A binder for this site on the RDD domain containing protein from Micrococcales faces a surface that offers few polar handholds. The site is mostly helical and lined with alanine, leucine, valine and aromatic side chains, with only scattered basic and hydrogen-bonding groups. A partner has to fit that largely nonpolar relief while finding acceptable surroundings for its own polar atoms.

Target sequence: MHPLAIRRAKAYALDALSYLGVAAATVPLGLLVRSRGEPSRNAVLAMSAVPPIVATLWAAHAEAATAGATWGKRRMGLEVVDDDGGGRLSYRRALVRNVVKIAVPWQLGHTVAVGAAFGGFDERDPLTIAATTLTYPLIAVGAATAFWGSGRGVHDRAAGSVVVSA

The starting design was a 79-residue minibinder that laid two helices against the site.

Starting sequence: DEEEEEEDEEDDEAIRAVLGLQVASYVADALWDLYVGGAPPHGRKSVLIALTANALLGVYRSFDFIAAVRAERRRRRRR

Modelled complex:
Amino acid sequence: MHPLAIRRAKAYALDALSYLGVAAATVPLGLLVRSRGEPSRNAVLAMSAVPPIVATLWAAHAEAATAGATWGKRRMGLEVVDDDGGGRLSYRRALVRNVVKIAVPWQLGHTVAVGAAFGGFDERDPLTIAATTLTYPLIAVGAATAFWGSGRGVHDRAAGSVVVSA
Amino acid sequence: DEEEEEEDEEDDEAIRAVLGLQVASYVADALWDLYVGGAPPHGRKSVLIALTANALLGVYRSFDFIAAVRAERRRRRRR
Repeated sequence: MHPLAIRRAKAYALDALSYLGVAAATVPLGLLVRSRGEPSRNAVLAMSAVPPIVATLWAAHAEAATAGATWGKRRMGLEVVDDDGGGRLSYRRALVRNVVKIAVPWQLGHTVAVGAAFGGFDERDPLTIAATTLTYPLIAVGAATAFWGSGRGVHDRAAGSVVVSA
Repeated sequence: DEEEEEEDEEDDEAIRAVLGLQVASYVADALWDLYVGGAPPHGRKSVLIALTANALLGVYRSFDFIAAVRAERRRRRRR
């Protein structure tokens, strides 16, 4: 049997691969859009939001279900519970958790990179600059929650959740 | 206690591996946007800013794994 940390890393990788699979599934759509001409920045950005939205909904549904865990967490023997009573998270709280954890950082990264690809820094595009600027406070808050306090991340604090052994 | 130190070292190695995975994933995603999403050439500063921001977001994304490892380490120490 592999050491516990290696099993955790494998389970994390499986979840990450699932989300990358969602992203890969949108590649044919992106190529189709390009075949019809040069898309606008906003069109590319809107399409880039599809994988984060799908992954967020998928994870929220899984965490609100009976197992209380995404596929990778289930394989690790972990679950997400309400920090007040240890019960199952409601779908709405699971959604908040995964918006903070998955959708926010992923789409923020898309906004910076897509903005850069369309000349947003050269032209001082407000959206591109705002997204880049917001990266730093997000990282600072994430680091603070990881190193101080209870050690629960931003998403667990926002949702009132905690990861425990199942 | 020798067994406990080995588990802590393995936890730390796993954390570094997951950080590497997520940083690489976010940087690769940014490269896709830069070179498939837009038309080259891009300014070097714009590329560096986009890659750096995405690398940092990969670090942020790894905090879920770190929190899970820390929770399990606390459980082990109570025994």

All structures and binding outcomes described here were predicted by computation, and none was measured. Each variant was made from the best design so far and compared with it, and every swap refers to a binder residue.

The first variant combined L21Y in the first helix with V69K in the second. Leu21 had rested against the target's Ala13, while Val69 had no steady partner. The pair ranked level with the starting design and was not kept. Tyr21 lay against the target's Ala16 and Leu20 and hydrogen-bonded to the Ala16 backbone, and Lys69 only grazed its Arg8. These gains may have been offset by contacts lost elsewhere.

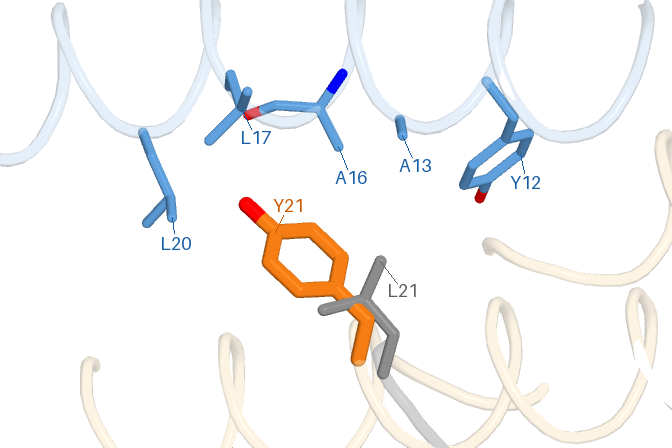
The L21Y swap near the target's Ala13, Ala16 and Leu20, with the old side chain gray, the new one orange and target residues blue. The close-ups each come from a single predicted structure, whose polar contacts are dashed; a bond that most other predictions lack is treated as absent in the text.

N54Q and D64T came together in the second helix. Asn54 had sat against the target's Gly109 and hydrogen-bonded to its backbone, and Asp64 had formed a salt bridge with the target's Lys101 and a hydrogen bond with its His155. This variant scored far below the starting design. Gln54 and Thr64 still touched Gly109 and His155, respectively, but those polar interactions were gone. Glutamine may be too long for the close approach to a glycine, and β-branched threonine is a poor helix former, though the variant could not apportion the blame.

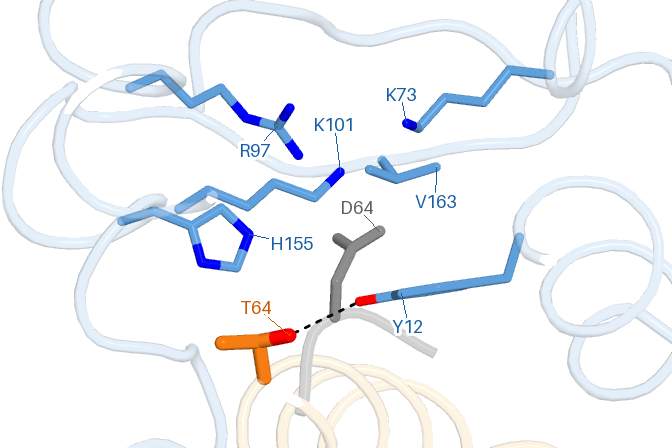
The D64T swap with the target's Tyr12, Lys101 and His155.

A50L enlarged a second-helix residue that had only brushed the target's Val112, Ala113 and Ala116. The ranking stayed about where it was. Leucine made firmer contact with both alanines, but the binder's Leu34 lost its hold on Ala116, suggesting that one nonpolar contact had been traded for another.

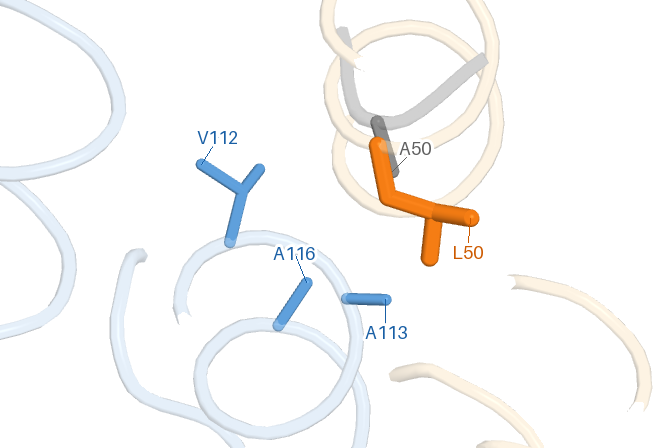
The A50L swap beside the target's Val112, Ala113 and Ala116.

D64Q, made alone, removed the charge that had paired with the target's Lys101 next to His155. The variant scored on a par with the starting design. Gln64 lay against both residues and kept the hydrogen bond to His155, so the salt bridge appeared dispensable.

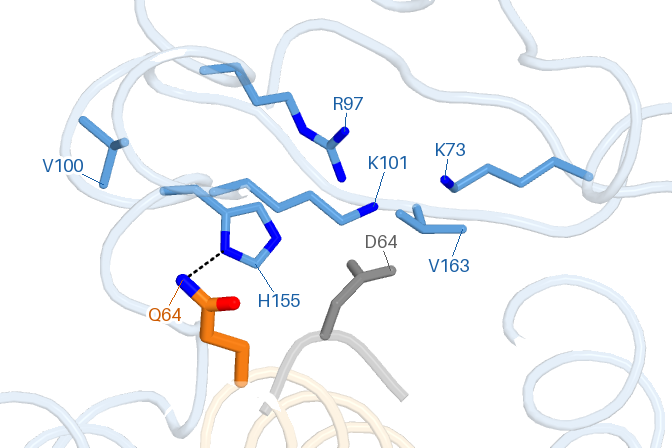
The D64Q swap among the target's Val100, Lys101 and His155.

The next variant paired D33G with E72Q. Asp33, in the first helix, had lain against the target's Ala113 and Val114, and Glu72, late in the second, against its Leu4. No appreciable change in rank followed. Gly33 made only glancing contact with the target's Val114 and Ala117, while Gln72 shifted to its Arg8. Aspartate had probably contributed little here, as might be expected of a carboxylate facing nonpolar groups.

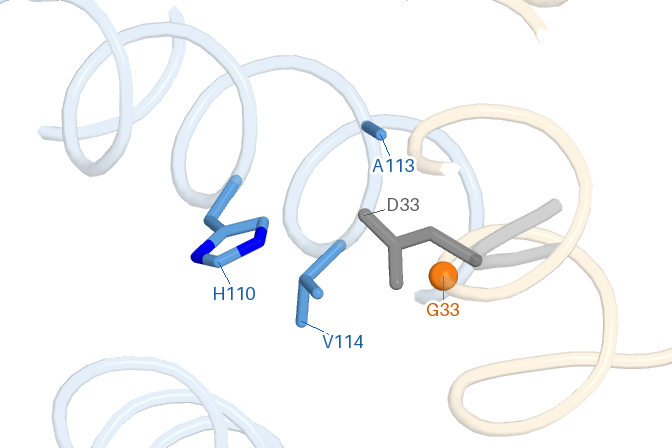
The D33G swap near the target's His110, Ala113 and Val114.

R61W replaced a second-helix arginine that had hydrogen-bonded to the target's Tyr12 and lain against its Lys101 despite their like charges. The variant underperformed in silico. Trp61 scarcely reached Lys101 and made no bond to Tyr12. Any relief from charge repulsion was apparently outweighed by the loss of a flexible side chain that supplied both packing and hydrogen bonding.

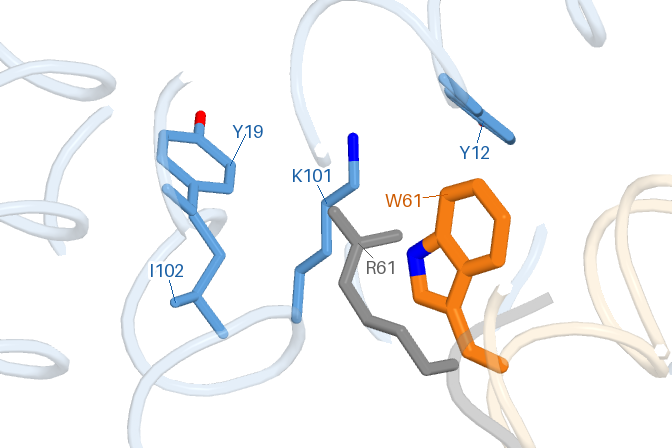
The R61W swap with the target's Tyr12, Tyr19 and Lys101.

E10T and A68G altered the edge of the interface, where Glu10 had lightly touched the target's Pro3 and Ala68 its Arg8. Together they ranked neither higher nor lower. Thr10 settled against the target's Pro3 and Ile6, and Gly68 remained marginal, suggesting that little depended on these peripheral contacts.

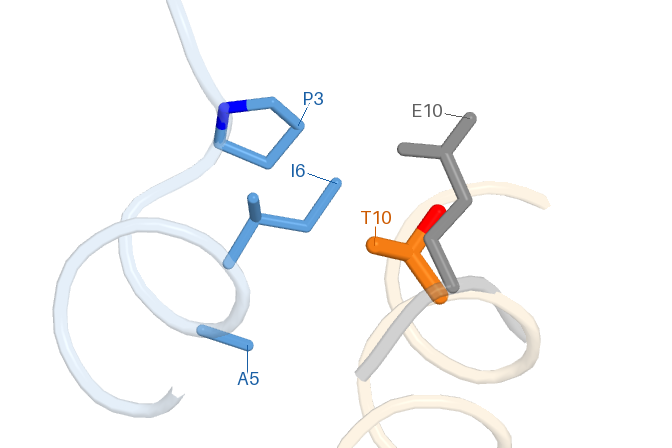
The E10T swap beside the target's Pro3, Ala5 and Ile6.

F65K exchanged a second-helix ring that had covered the target's Arg8, Ala9 and Tyr12. This variant ranked lower than the starting design. Lys65 retained only Tyr12, and the binder's Val18 lost contact with Ala9. A new salt bridge from the binder's Asp11 to Arg8 did not make up the difference. The broad ring had probably completed a small nonpolar cluster that a slender, charged chain could not sustain.

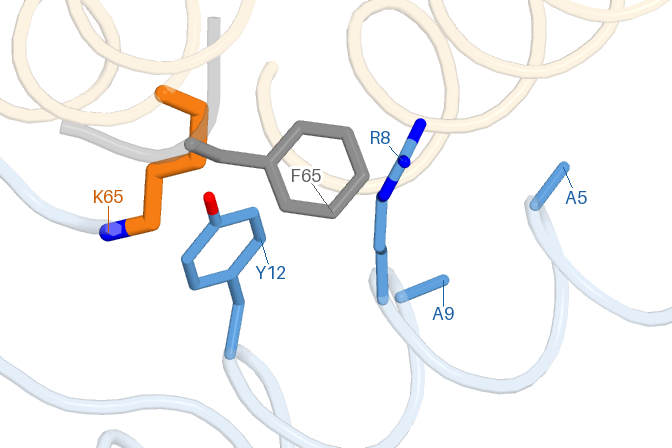
The F65K swap facing the target's Arg8, Ala9 and Tyr12.

Y60H shrank another second-helix ring, which had touched the target's Pro105, Leu138, Ile139 and Gly142. The result was a near tie with the starting design. His60 gave up Pro105 and Gly142 but stayed against the other two and hydrogen-bonded to the Leu138 backbone, which may have compensated for its smaller surface.

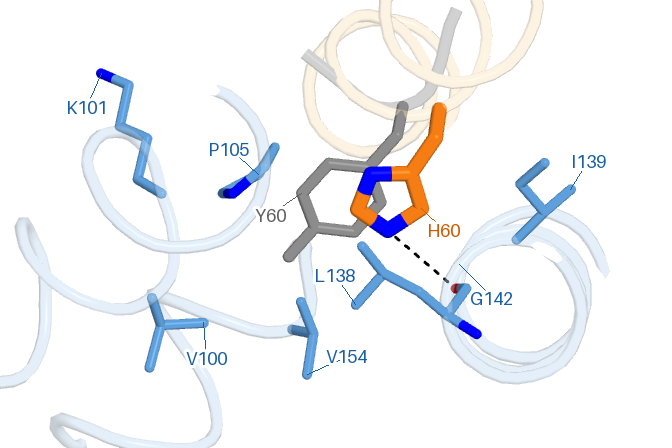
The Y60H swap near the target's Pro105, Leu138, Ile139 and Gly142.

D64S put a short, neutral side chain in place of the aspartate that had engaged the target's Lys101 and His155. It scored about the same as the starting design, although Ser64 merely skimmed the target's Gly153 and His155. Neither polar interaction at position 64 therefore seemed essential. This cast more suspicion on N54Q for the earlier large drop, although a penalty peculiar to threonine remained possible.

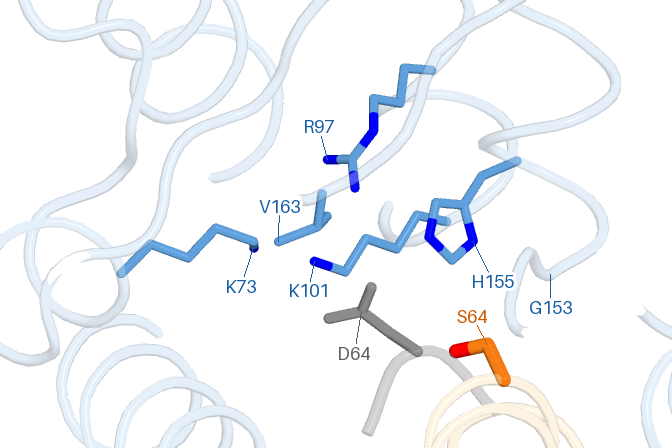
The D64S swap with the target's Lys101, Gly153 and His155.

D33F returned to the aspartate lying against the target's Ala113 and Val114. The variant outperformed the starting design in silico and became the best design so far. Phe33 kept Val114 and extended to the target's Val44, Ser48 and His110, bridging separate helices. Since glycine here, alongside E72Q, had brought no gain, the benefit probably came from filling this space with a ring more than from removing the charge.

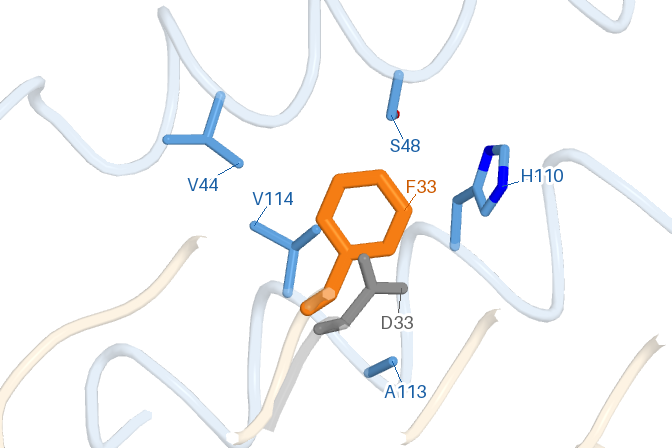
The D33F swap among the target's Val44, Ser48, His110 and Val114.

With Phe33 carried forward, D29Q and A39V were introduced together. Asp29, in the first helix, had hydrogen-bonded to the target's Trp106 and His110. Ala39, in the connecting loop, had touched the target's Phe118 and shared a backbone hydrogen bond with its Ala117. The variant ranked alongside the best design so far and was set aside. Gln29 preserved both hydrogen bonds and leaned on Trp106, whereas Val39 had no lasting contact. Position 29 thus seemed able to do its job without a charge.

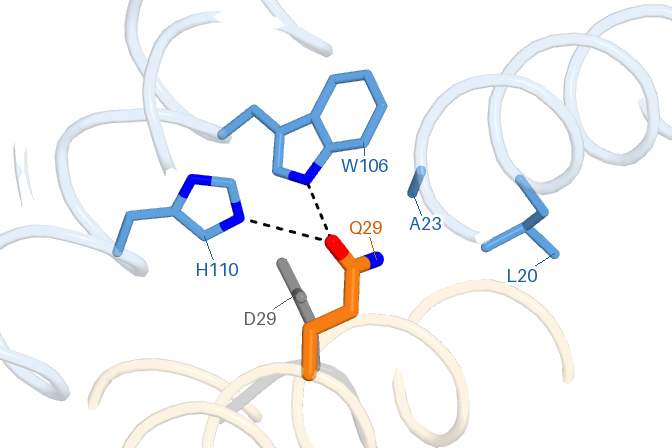
The D29Q swap beside the target's Trp106 and His110.

S25F and I49R changed one residue in each helix. Ser25 had just reached the target's Leu20, and Ile49 had rested on its Phe121. The pair scored above the best design so far, and both swaps were carried forward. Phe25 lay against the target's Tyr19, Leu20 and Trp106, Arg49 kept the Phe121 contact, and the binder's Phe33 additionally reached the target's Met47. A ring filling an underused hydrophobic space was the more evident explanation, but neither swap was tested alone.

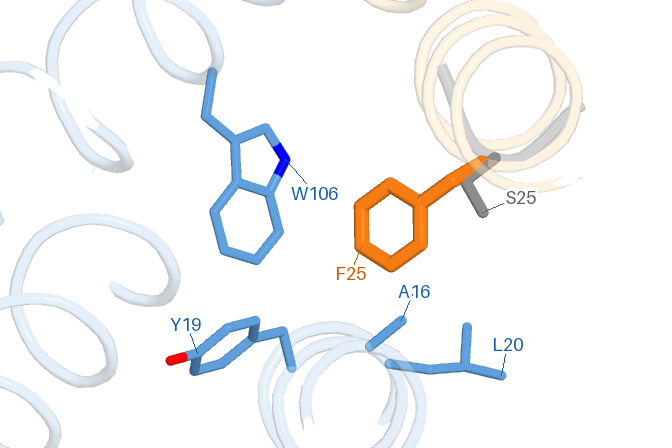
The S25F swap near the target's Tyr19, Leu20 and Trp106.

F33M was then combined with A67P. Phe33 had touched the target's Val44, Met47, Ser48, His110 and Val114, and Ala67, in the second helix, its Ala146 and Gly151. In silico, this variant underperformed the best design so far. Met33 lost Val44 but gained the target's Ala113, and Pro67 kept the alanine's partners. Elsewhere, the binder's Leu21, Phe25 and Phe65 lost contact with the target's Ala16, Tyr19 and Tyr12, respectively. Proline may have distorted the helix, or methionine may have filled the space less well than a rigid ring, and the two effects could not be separated.

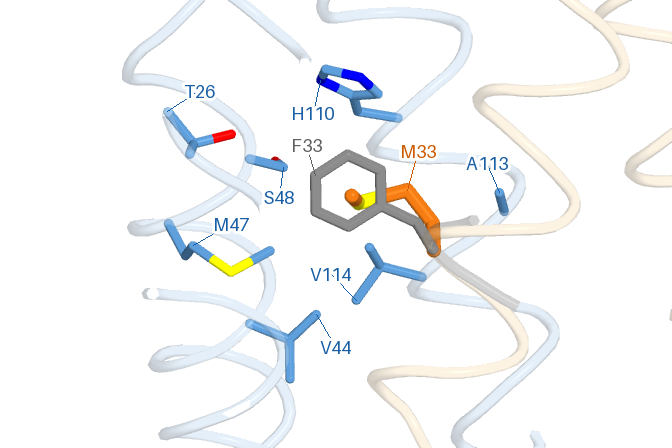
The F33M swap among the target's Val44, Met47, Ser48, His110 and Val114.

L57Y enlarged a second-helix leucine seated against the target's Pro105, Leu108 and Thr135. It scored level with the best design so far and was not retained. Tyr57 kept those partners, added the target's Gly109 and hydrogen-bonded to its Ala131 backbone. However, the binder's Leu56 and Tyr60 both lost the target's Ile139, so the larger ring may have gained at its neighbours' expense.

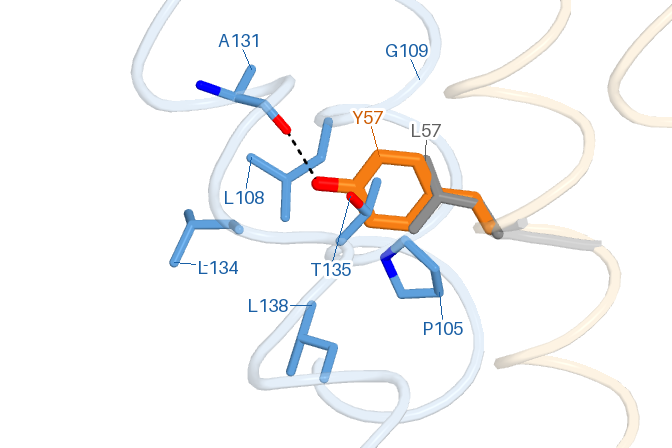
The L57Y swap with the target's Pro105, Leu108, Ala131 and Thr135.

The best design overall carried S25F, D33F and I49R. It ranked higher than the start, and its interface was predicted with confidence.

Final sequence: DEEEEEEDEEDDEAIRAVLGLQVAFYVADALWFLYVGGAPPHGRKSVLRALTANALLGVYRSFDFIAAVRAERRRRRRR

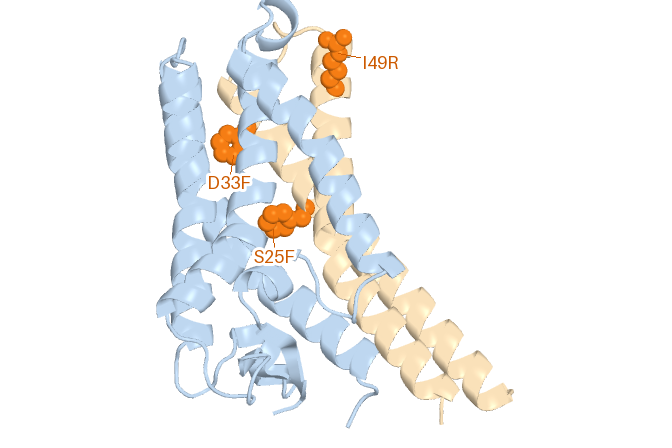
The final complex, with the target pale blue, the binder pale orange and the side chains that differ from the start shown as orange spheres.

Taken together, the predictions favored aromatic side chains on the target's open nonpolar patches. The clearest cases were binder Phe33, between the target's Val44 and Val114, and binder Phe65, over its Arg8, Ala9 and Tyr12. Phe25 against the target's Tyr19, Leu20 and Trp106 probably belonged with them, though it was assessed only together with Arg49. Binder Leu57 and Tyr60 covered the surface around the target's Pro105, where tyrosine and histidine, respectively, served about equally well.

Among the binder's polar positions, the predictions favored arginine over tryptophan at 61 and, less certainly, keeping asparagine at 54 against the target's Gly109 backbone. Position 29 accepted an acid or an amide bonding to the target's Trp106 and His110, and position 64 needed no salt bridge. Extra bulk at 21, 50 or 57 brought no predicted gain. The changes to avoid were lysine at 65, tryptophan at 61, and the combinations of N54Q with D64T and F33M with A67P.